# Tuning a nanobody against a PAS/PAC sensor protein

The target was a putative PAS/PAC sensor protein from Sphingomonadaceae, possibly a single domain of it. The site spanned strands, helices and loops, mixing hydrophobic side chains with polar and charged ones.

Target sequence: METTVPSELRDFLASLPMALALASIEGDHPLLFVNERFSELTGYSGDDVIGRNCRFLQGDTRDGQAHAKFRAFLHNDDTMSARAPIINFRRDGSAFVNLLYLTRLRAESGETRYILGSQFDVSRVEVERLQAYDRDLARALTGLGPLSVGCGIAIDDALAVIGDSVRPQGAGRTPPGLSPRLACWRSSSRTAP

Starting nanobody: EVQLVESGGRLVRTGGSLRLSCAASGYISEDYLAGWFRQAPGKEREVVAAIFSEDNGTWYADSVKGRFTISRDNAKNTVYLQMNSLKPEDTAVYYCARIDFDDYRPFYGRDRFYWGQGTQVTVSS

The two are predicted to dock like this:
Amino acid sequence: METTVPSELRDFLASLPMALALASIEGDHPLLFVNERFSELTGYSGDDVIGRNCRFLQGDTRDGQAHAKFRAFLHNDDTMSARAPIINFRRDGSAFVNLLYLTRLRAESGETRYILGSQFDVSRVEVERLQAYDRDLARALTGLGPLSVGCGIAIDDALAVIGDSVRPQGAGRTPPGLSPRLACWRSSSRTAP
Amino acid sequence: EVQLVESGGRLVRTGGSLRLSCAASGYISEDYLAGWFRQAPGKEREVVAAIFSEDNGTWYADSVKGRFTISRDNAKNTVYLQMNSLKPEDTAVYYCARIDFDDYRPFYGRDRFYWGQGTQVTVSS
């Protein structure tokens, strides 16, 4: 459990303008990294939270289907992402509505290595800020593509489409029997003329 | 586009009751969180109560638990906050908010979160 976050990934996440947390897929999903925006939002420093599961933010609330949605996401490796508002608490005990987004970061083998969480406090912002946040999140997820080559992390094709928001997956479909993210298929589509 | 209109805020005496309404018009999503927030003078806005459309699950801040009840009427597309046993510290502008969400669509650029204009609640000693 030593530092398993590649420095390139950590530095990229640290540079982004939204609150982010990165969790291990192993064990009870302990946090491996949080950025400064996360600390500003929640009041917790990285030292306070690394090694802990994010549930410390939810206090003793017993959420219904929003909370169950995130549990189902965590237990089903085929689910690519999940998004729902939940009630969280800052270090000072104040409550906020967190529009939480979780997604998987996978190794080139297709195995999930991390859970990436993005937090947005809808309690104190105007609608224009949510739109800007959504654009920034989409841009950040798109920016993970180059890092996946350098860090050994592969971005799921469906997530890459969502991250671009307006880009279709295109005609370059993965050949049958190969991972969509890592397929070698040069023989399948050379132009004859 | 959703528009939210609050109504029902007024002056009441300590120990009194008041019901706030938040009517939504325009495009209506089936999956949403609806909530009531309040902001007292000189303080930050705080979430008071929330209801999730999927299962009617509710949440209340400790300061109002047992006194306030959030509910909804889907036929009227209206969310209510019943406030009982009111105290002077409940004095605030109350805002309704609605957060539309989709399981896997964070990137469509639509307004996902709407505020009403606010309604003043004043609780006199």

Residues are numbered sequentially along each chain, not by an antibody scheme. Every structure and outcome here was computed, and none was measured in a lab. Each mutant was built on the best design so far, called the parent, and compared with it.

## 1. Positions 52, 101 and 106

Isoleucine in place of Phe52, methionine in place of Phe101 and serine in place of Pro106 were predicted to be harmful. Ile52 reached the target's Asp63 and Ile87, and Met101 its Arg83 and Leu99. Serine, however, lost proline's packing against target Arg83 and Tyr101, plus a backbone hydrogen bond to Arg83, which may have outweighed those gains.

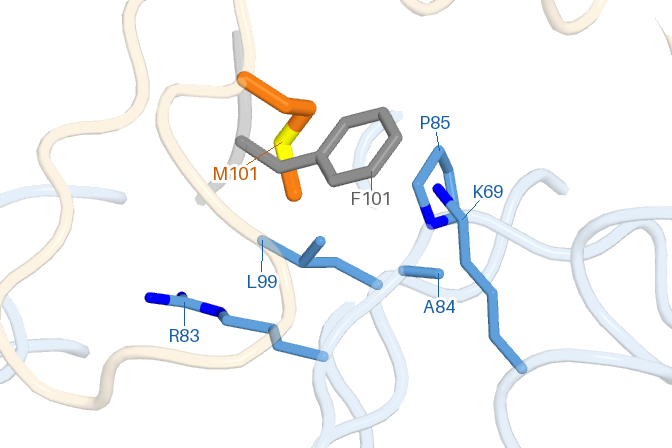
Methionine (orange) in place of Phe101 (gray), with target Arg83, Pro85 and Leu99 in blue. The close-ups each come from a single predicted structure, whose polar contacts are dashed; the text counts only contacts that most of the models share.

## 2. Positions 106 and 113

With tyrosine in place of Pro106 and tryptophan in place of Phe113, the nanobody was far less likely to bind, by the model. Phe113 had lain along target Val122, Val125, Glu126, Val127 and Leu130; tryptophan kept only Val122 and Leu130. Tyr106 merely grazed the target. The larger rings perhaps fitted poorly.

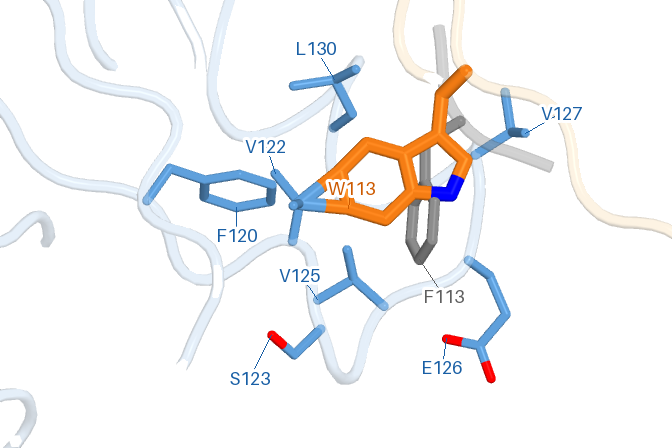
Tryptophan in place of Phe113, near target Val122, Val127 and Leu130.

## 3. Positions 52, 111 and 113

Leucine in place of Phe52, methionine in place of Asp111 and tyrosine in place of Phe113 were predicted to be very harmful. No reliable binding arrangement emerged, so contacts could not explain why. Possibly tyrosine's hydroxyl was unwelcome among the target's valines.

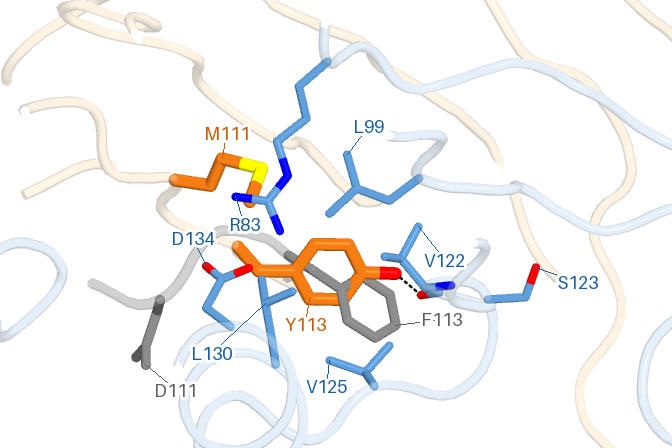
Tyrosine in place of Phe113 and methionine in place of Asp111, with target Leu99, Val122 and Leu130.

## 4. Positions 33, 55 and 101

Histidine in place of Leu33, proline in place of Asp55 and tryptophan in place of Phe101 were predicted to be harmless, though no improvement. His33 preserved leucine's contact with target Pro85, Pro55 rested against target Gln65, and Trp101 traded target Ala84 and Pro85 for Arg83. The exchanges seemingly balanced, and the parent stayed.

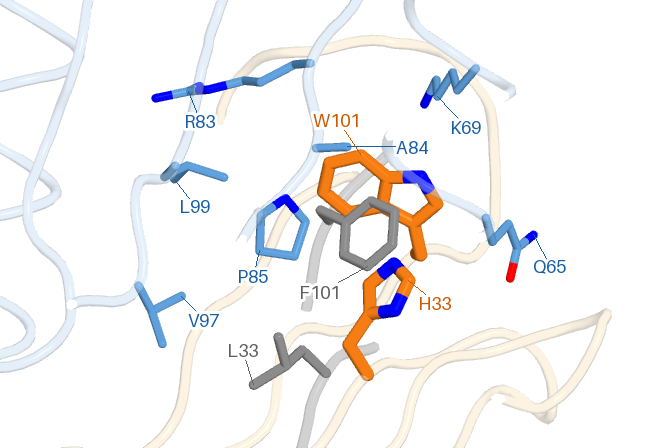
Tryptophan in place of Phe101 and histidine in place of Leu33, near target Arg83 and Pro85.

## 5. Positions 59 and 111

Serine in place of Trp59 and threonine in place of Asp111 made binding much less likely, by the model. Tryptophan's broad ring had covered target Thr61, Ile87, Phe89 and Ala95, whereas serine reached only Ile87. Uncovering that largely hydrophobic patch probably hurt, although Thr111 also lost a hydrogen bond to target Gln131.

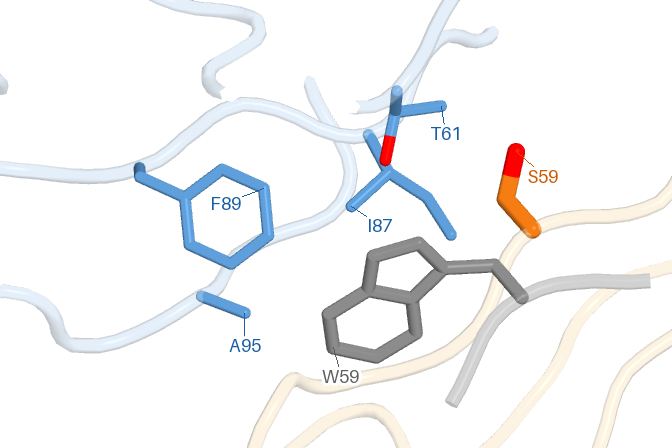
Serine in place of Trp59, with target Thr61, Ile87, Phe89 and Ala95.

## 6. Positions 52 and 113

Pairing serine in place of Phe52 with arginine in place of Phe113 was predicted to be severely harmful. The nanobody could not be placed with confidence. Since Phe52 had only brushed the target, the likelier cause was arginine's charge facing target Val122, Val127 and Leu130.

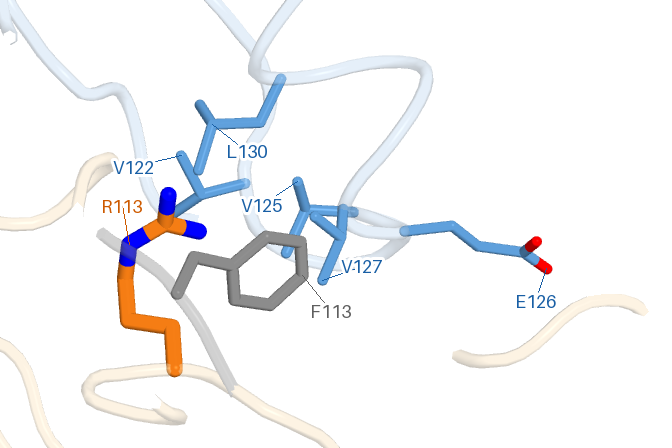
Arginine in place of Phe113, with target Val122, Val127 and Leu130.

## 7. Positions 101, 105 and 113

Methionine in place of Phe101, aspartate in place of Arg105 and leucine in place of Phe113 were predicted to be helpful. Flexible Met101 kept target Pro85 and exchanged Ala84 for Leu99, while Leu113 retained target Val122 and Leu130. Neither residue at 105 made lasting contact. The nanobody shifted, and its Tyr104 gained a hydrogen bond to target Arg83. Slimmer hydrophobic side chains may have let this loop, CDR3, settle better. All three mutations passed into the new parent.

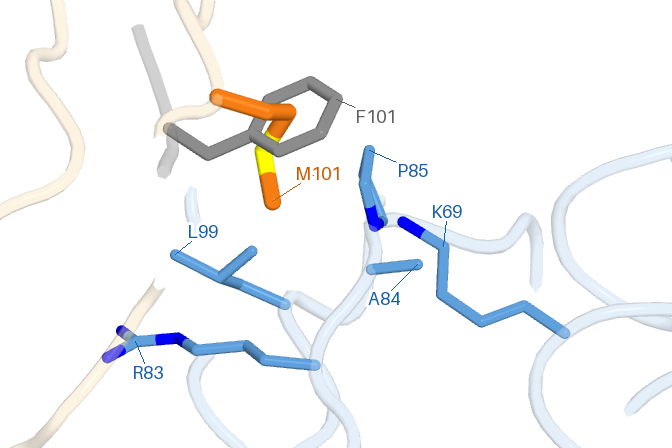
Methionine in place of Phe101, near target Ala84, Pro85 and Leu99.

## 8. Positions 55 and 105

Lysine in place of Asp55 and glutamate in place of Asp105 left binding about as likely, by the model. Lys55 found no stable partner. The longer Glu105 reached target Arg167, but the nanobody's Tyr104 let go of target Arg83 and Tyr101, perhaps cancelling any benefit. Neither mutation was kept.

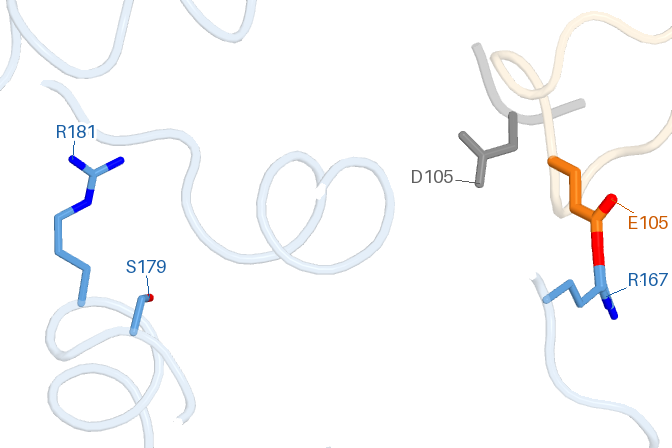
Glutamate in place of Asp105, near target Arg167, Ser179 and Arg181.

## 9. Positions 106 and 108

Glutamine in place of Pro106 and glutamate in place of Tyr108 were predicted to be harmless. Proline had met target Tyr101, Leu137, Ala138 and Leu141; glutamine met Arg83 instead. The nanobody's Phe107 took over target Tyr101, possibly compensating, while position 108 remained unengaged. The parent stood.

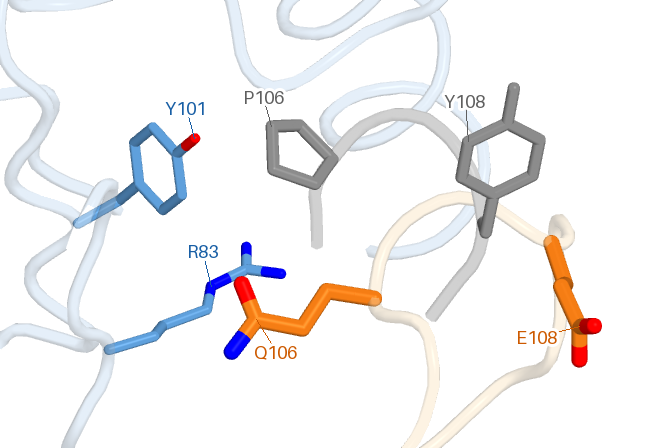
Glutamine in place of Pro106 and glutamate in place of Tyr108, with the parent overlaid on the new pose near target Arg83 and Tyr101.

## 10. Positions 105 and 113

The mutant with glutamine in place of Asp105 and phenylalanine in place of Leu113 was less likely to bind, by the model. The restored ring touched target Val122 but lost Leu130, and Gln105 only skimmed the surface. Leucine may have fitted this parent better, though it was not tested alone.

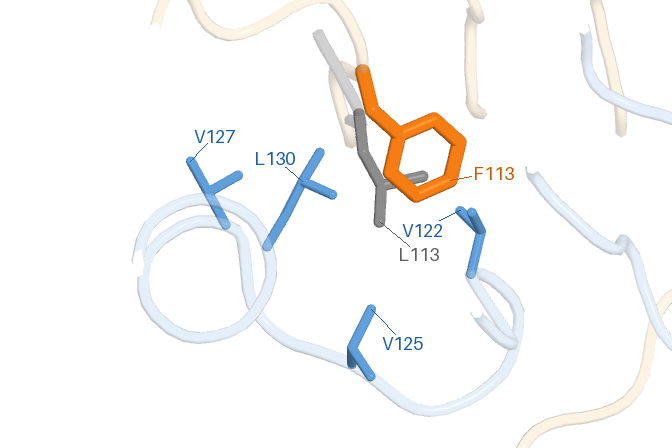
Phenylalanine in place of Leu113, near target Val122 and Leu130.

## 11. Positions 55, 107 and 113

Leucine in place of Asp55, methionine in place of Phe107 and glutamine in place of Leu113 were predicted to be very harmful. Met107 held target Ala138 but lost Leu141, and polar Gln113 held target Leu130 but lost Val122. Leu55 made no lasting contact. Thinner hydrophobic packing plausibly explained the drop.

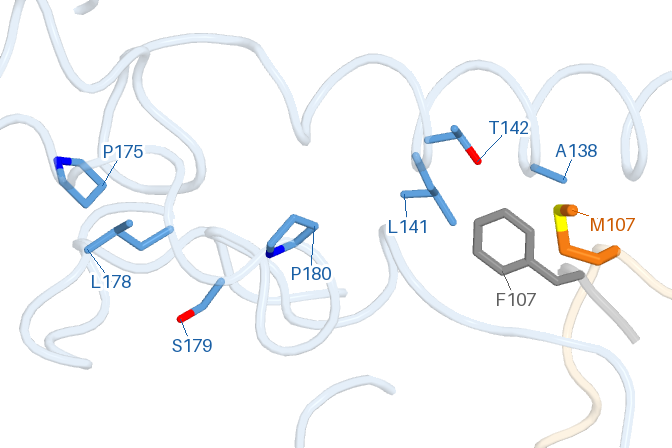
Methionine in place of Phe107, near target Ala138 and Leu141.

## 12. Positions 50 and 107

Methionine in place of Ala50 and leucine in place of Phe107 made the nanobody far less likely to bind, by the model. Met50 added a contact with target Val97, but Leu107 left target Ala138 and Leu141 for Ala158, and the nanobody's Pro106 lost target Leu137. Slipping off these helical residues may have been the main cost.

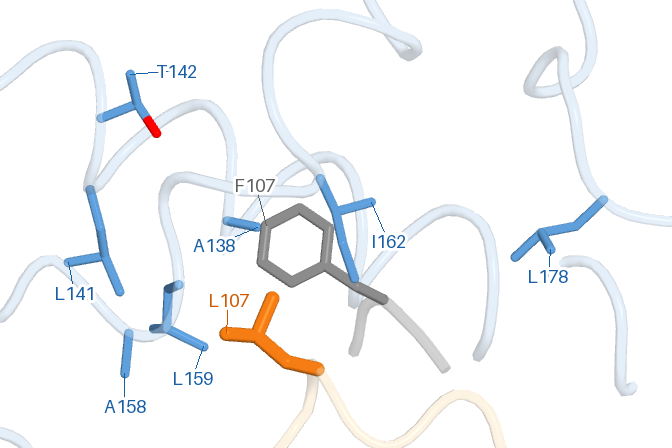
Leucine in place of Phe107, with target Ala138, Leu141 and Ala158.

## 13. Positions 106 and 108

With asparagine in place of Pro106 and threonine in place of Tyr108, predicted binding was essentially unchanged. Neither new residue engaged the target steadily, but the nanobody's Phe107 picked up target Tyr101, Asp134 and Leu137, apparently covering for proline again. The parent was retained.

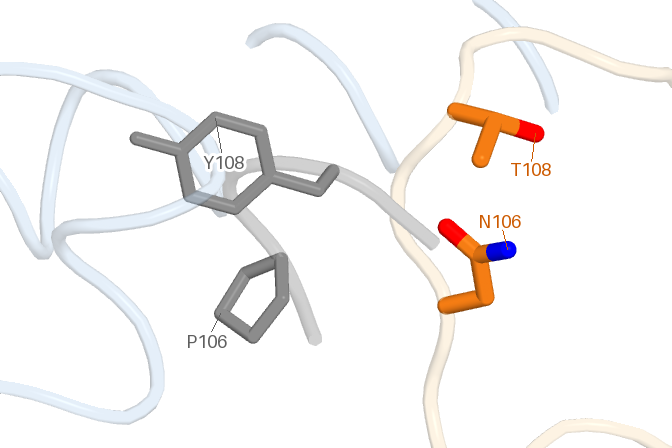
Asparagine in place of Pro106 and threonine in place of Tyr108, with the parent overlaid on the new pose and no target residue close enough to draw.

## 14. Positions 59 and 107

Valine in place of Trp59 and isoleucine in place of Phe107 were predicted to be strongly harmful. Val59 kept only target Ile87, losing tryptophan's wider packing and its hydrogen bond to target Thr61. Ile107 lost target Leu141 and scarcely reached Ala138. Both replacements were hydrophobic, suggesting that size and shape mattered too.

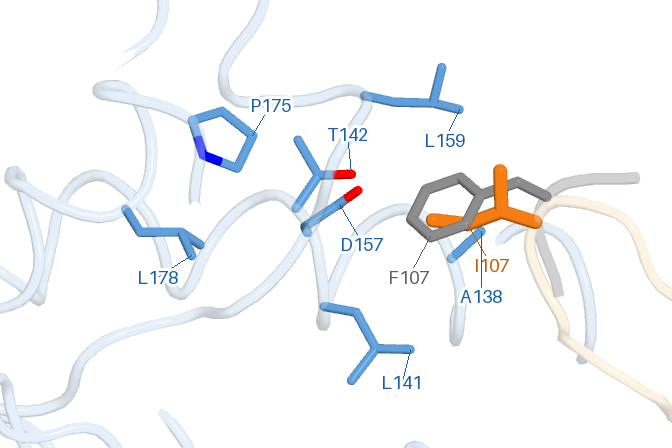
Isoleucine in place of Phe107, near target Ala138, Leu141 and Leu159.

## 15. Positions 32 and 111

Alanine in place of Tyr32 and leucine in place of Asp111 made binding more likely, by the model. Ala32 nestled against target Pro85, whereas tyrosine had lacked a steady partner. Leu111 gave up a salt bridge with target Arg83 to sit against Leu99 and Leu130. The nanobody's Leu33 and Phe52 also gained packing on target Val97 and Ile87, respectively. Broader hydrophobic contact probably repaid the lost polar bonds, and both mutations were kept.

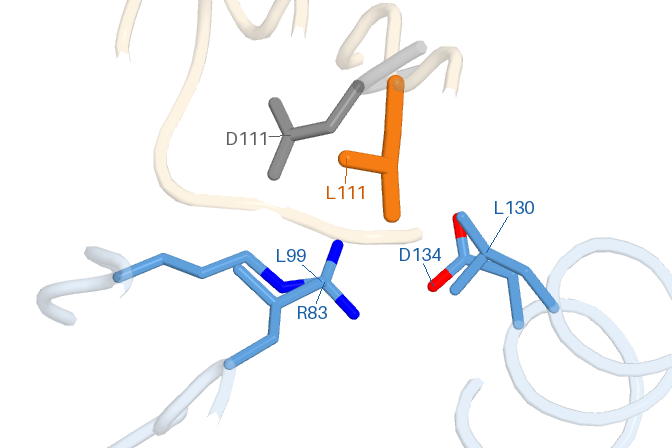
Leucine in place of Asp111, with target Arg83, Leu99, Leu130 and Asp134.

## What this target wants

Mutant 15 was the best overall, and far more likely to bind than the starting nanobody, by the model. It carried Ala32, Met101, Asp105, Leu111 and Leu113, and its interface was predicted with confidence.

Final nanobody: EVQLVESGGRLVRTGGSLRLSCAASGYISEDALAGWFRQAPGKEREVVAAIFSEDNGTWYADSVKGRFTISRDNAKNTVYLQMNSLKPEDTAVYYCARIDMDDYDPFYGRLRLYWGQGTQVTVSS

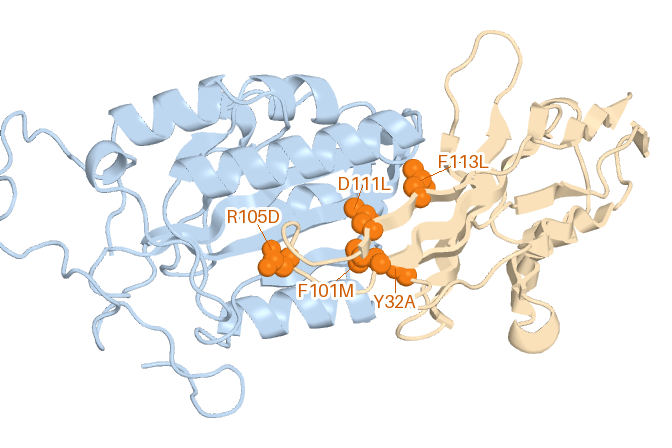
The final complex, with the target pale blue, the nanobody pale orange and side chains that differ from the start as orange spheres.

Because mutations always came in groups, lessons about single positions remain inferences. The predictions favored two aromatic anchors on the nanobody: Trp59 across target Ile87, Phe89 and Ala95, and Phe107 against target Ala138 and Leu141. Every mutant replacing either fared far worse, even with another hydrophobic residue. Those replacing Phe52 also lost ground. The framework's Phe37 and Val47 lay against target Val97 but were never varied.

The predictions also favored aliphatic side chains in CDR3: methionine at 101, and leucines at 111 and 113 facing target Leu99, Val122 and Leu130. Context mattered, since Met101 appeared in both a loss and a gain. At 113, tryptophan, tyrosine, arginine and glutamine all accompanied large losses, whereas polar replacements at 106 and 108 were tolerated when Phe107 took up nearby contacts.

Overall, the predictions favored keeping the aromatic anchors, meeting the target's leucines and valines with similar side chains, and avoiding extra bulk, polarity or charge at nanobody position 113.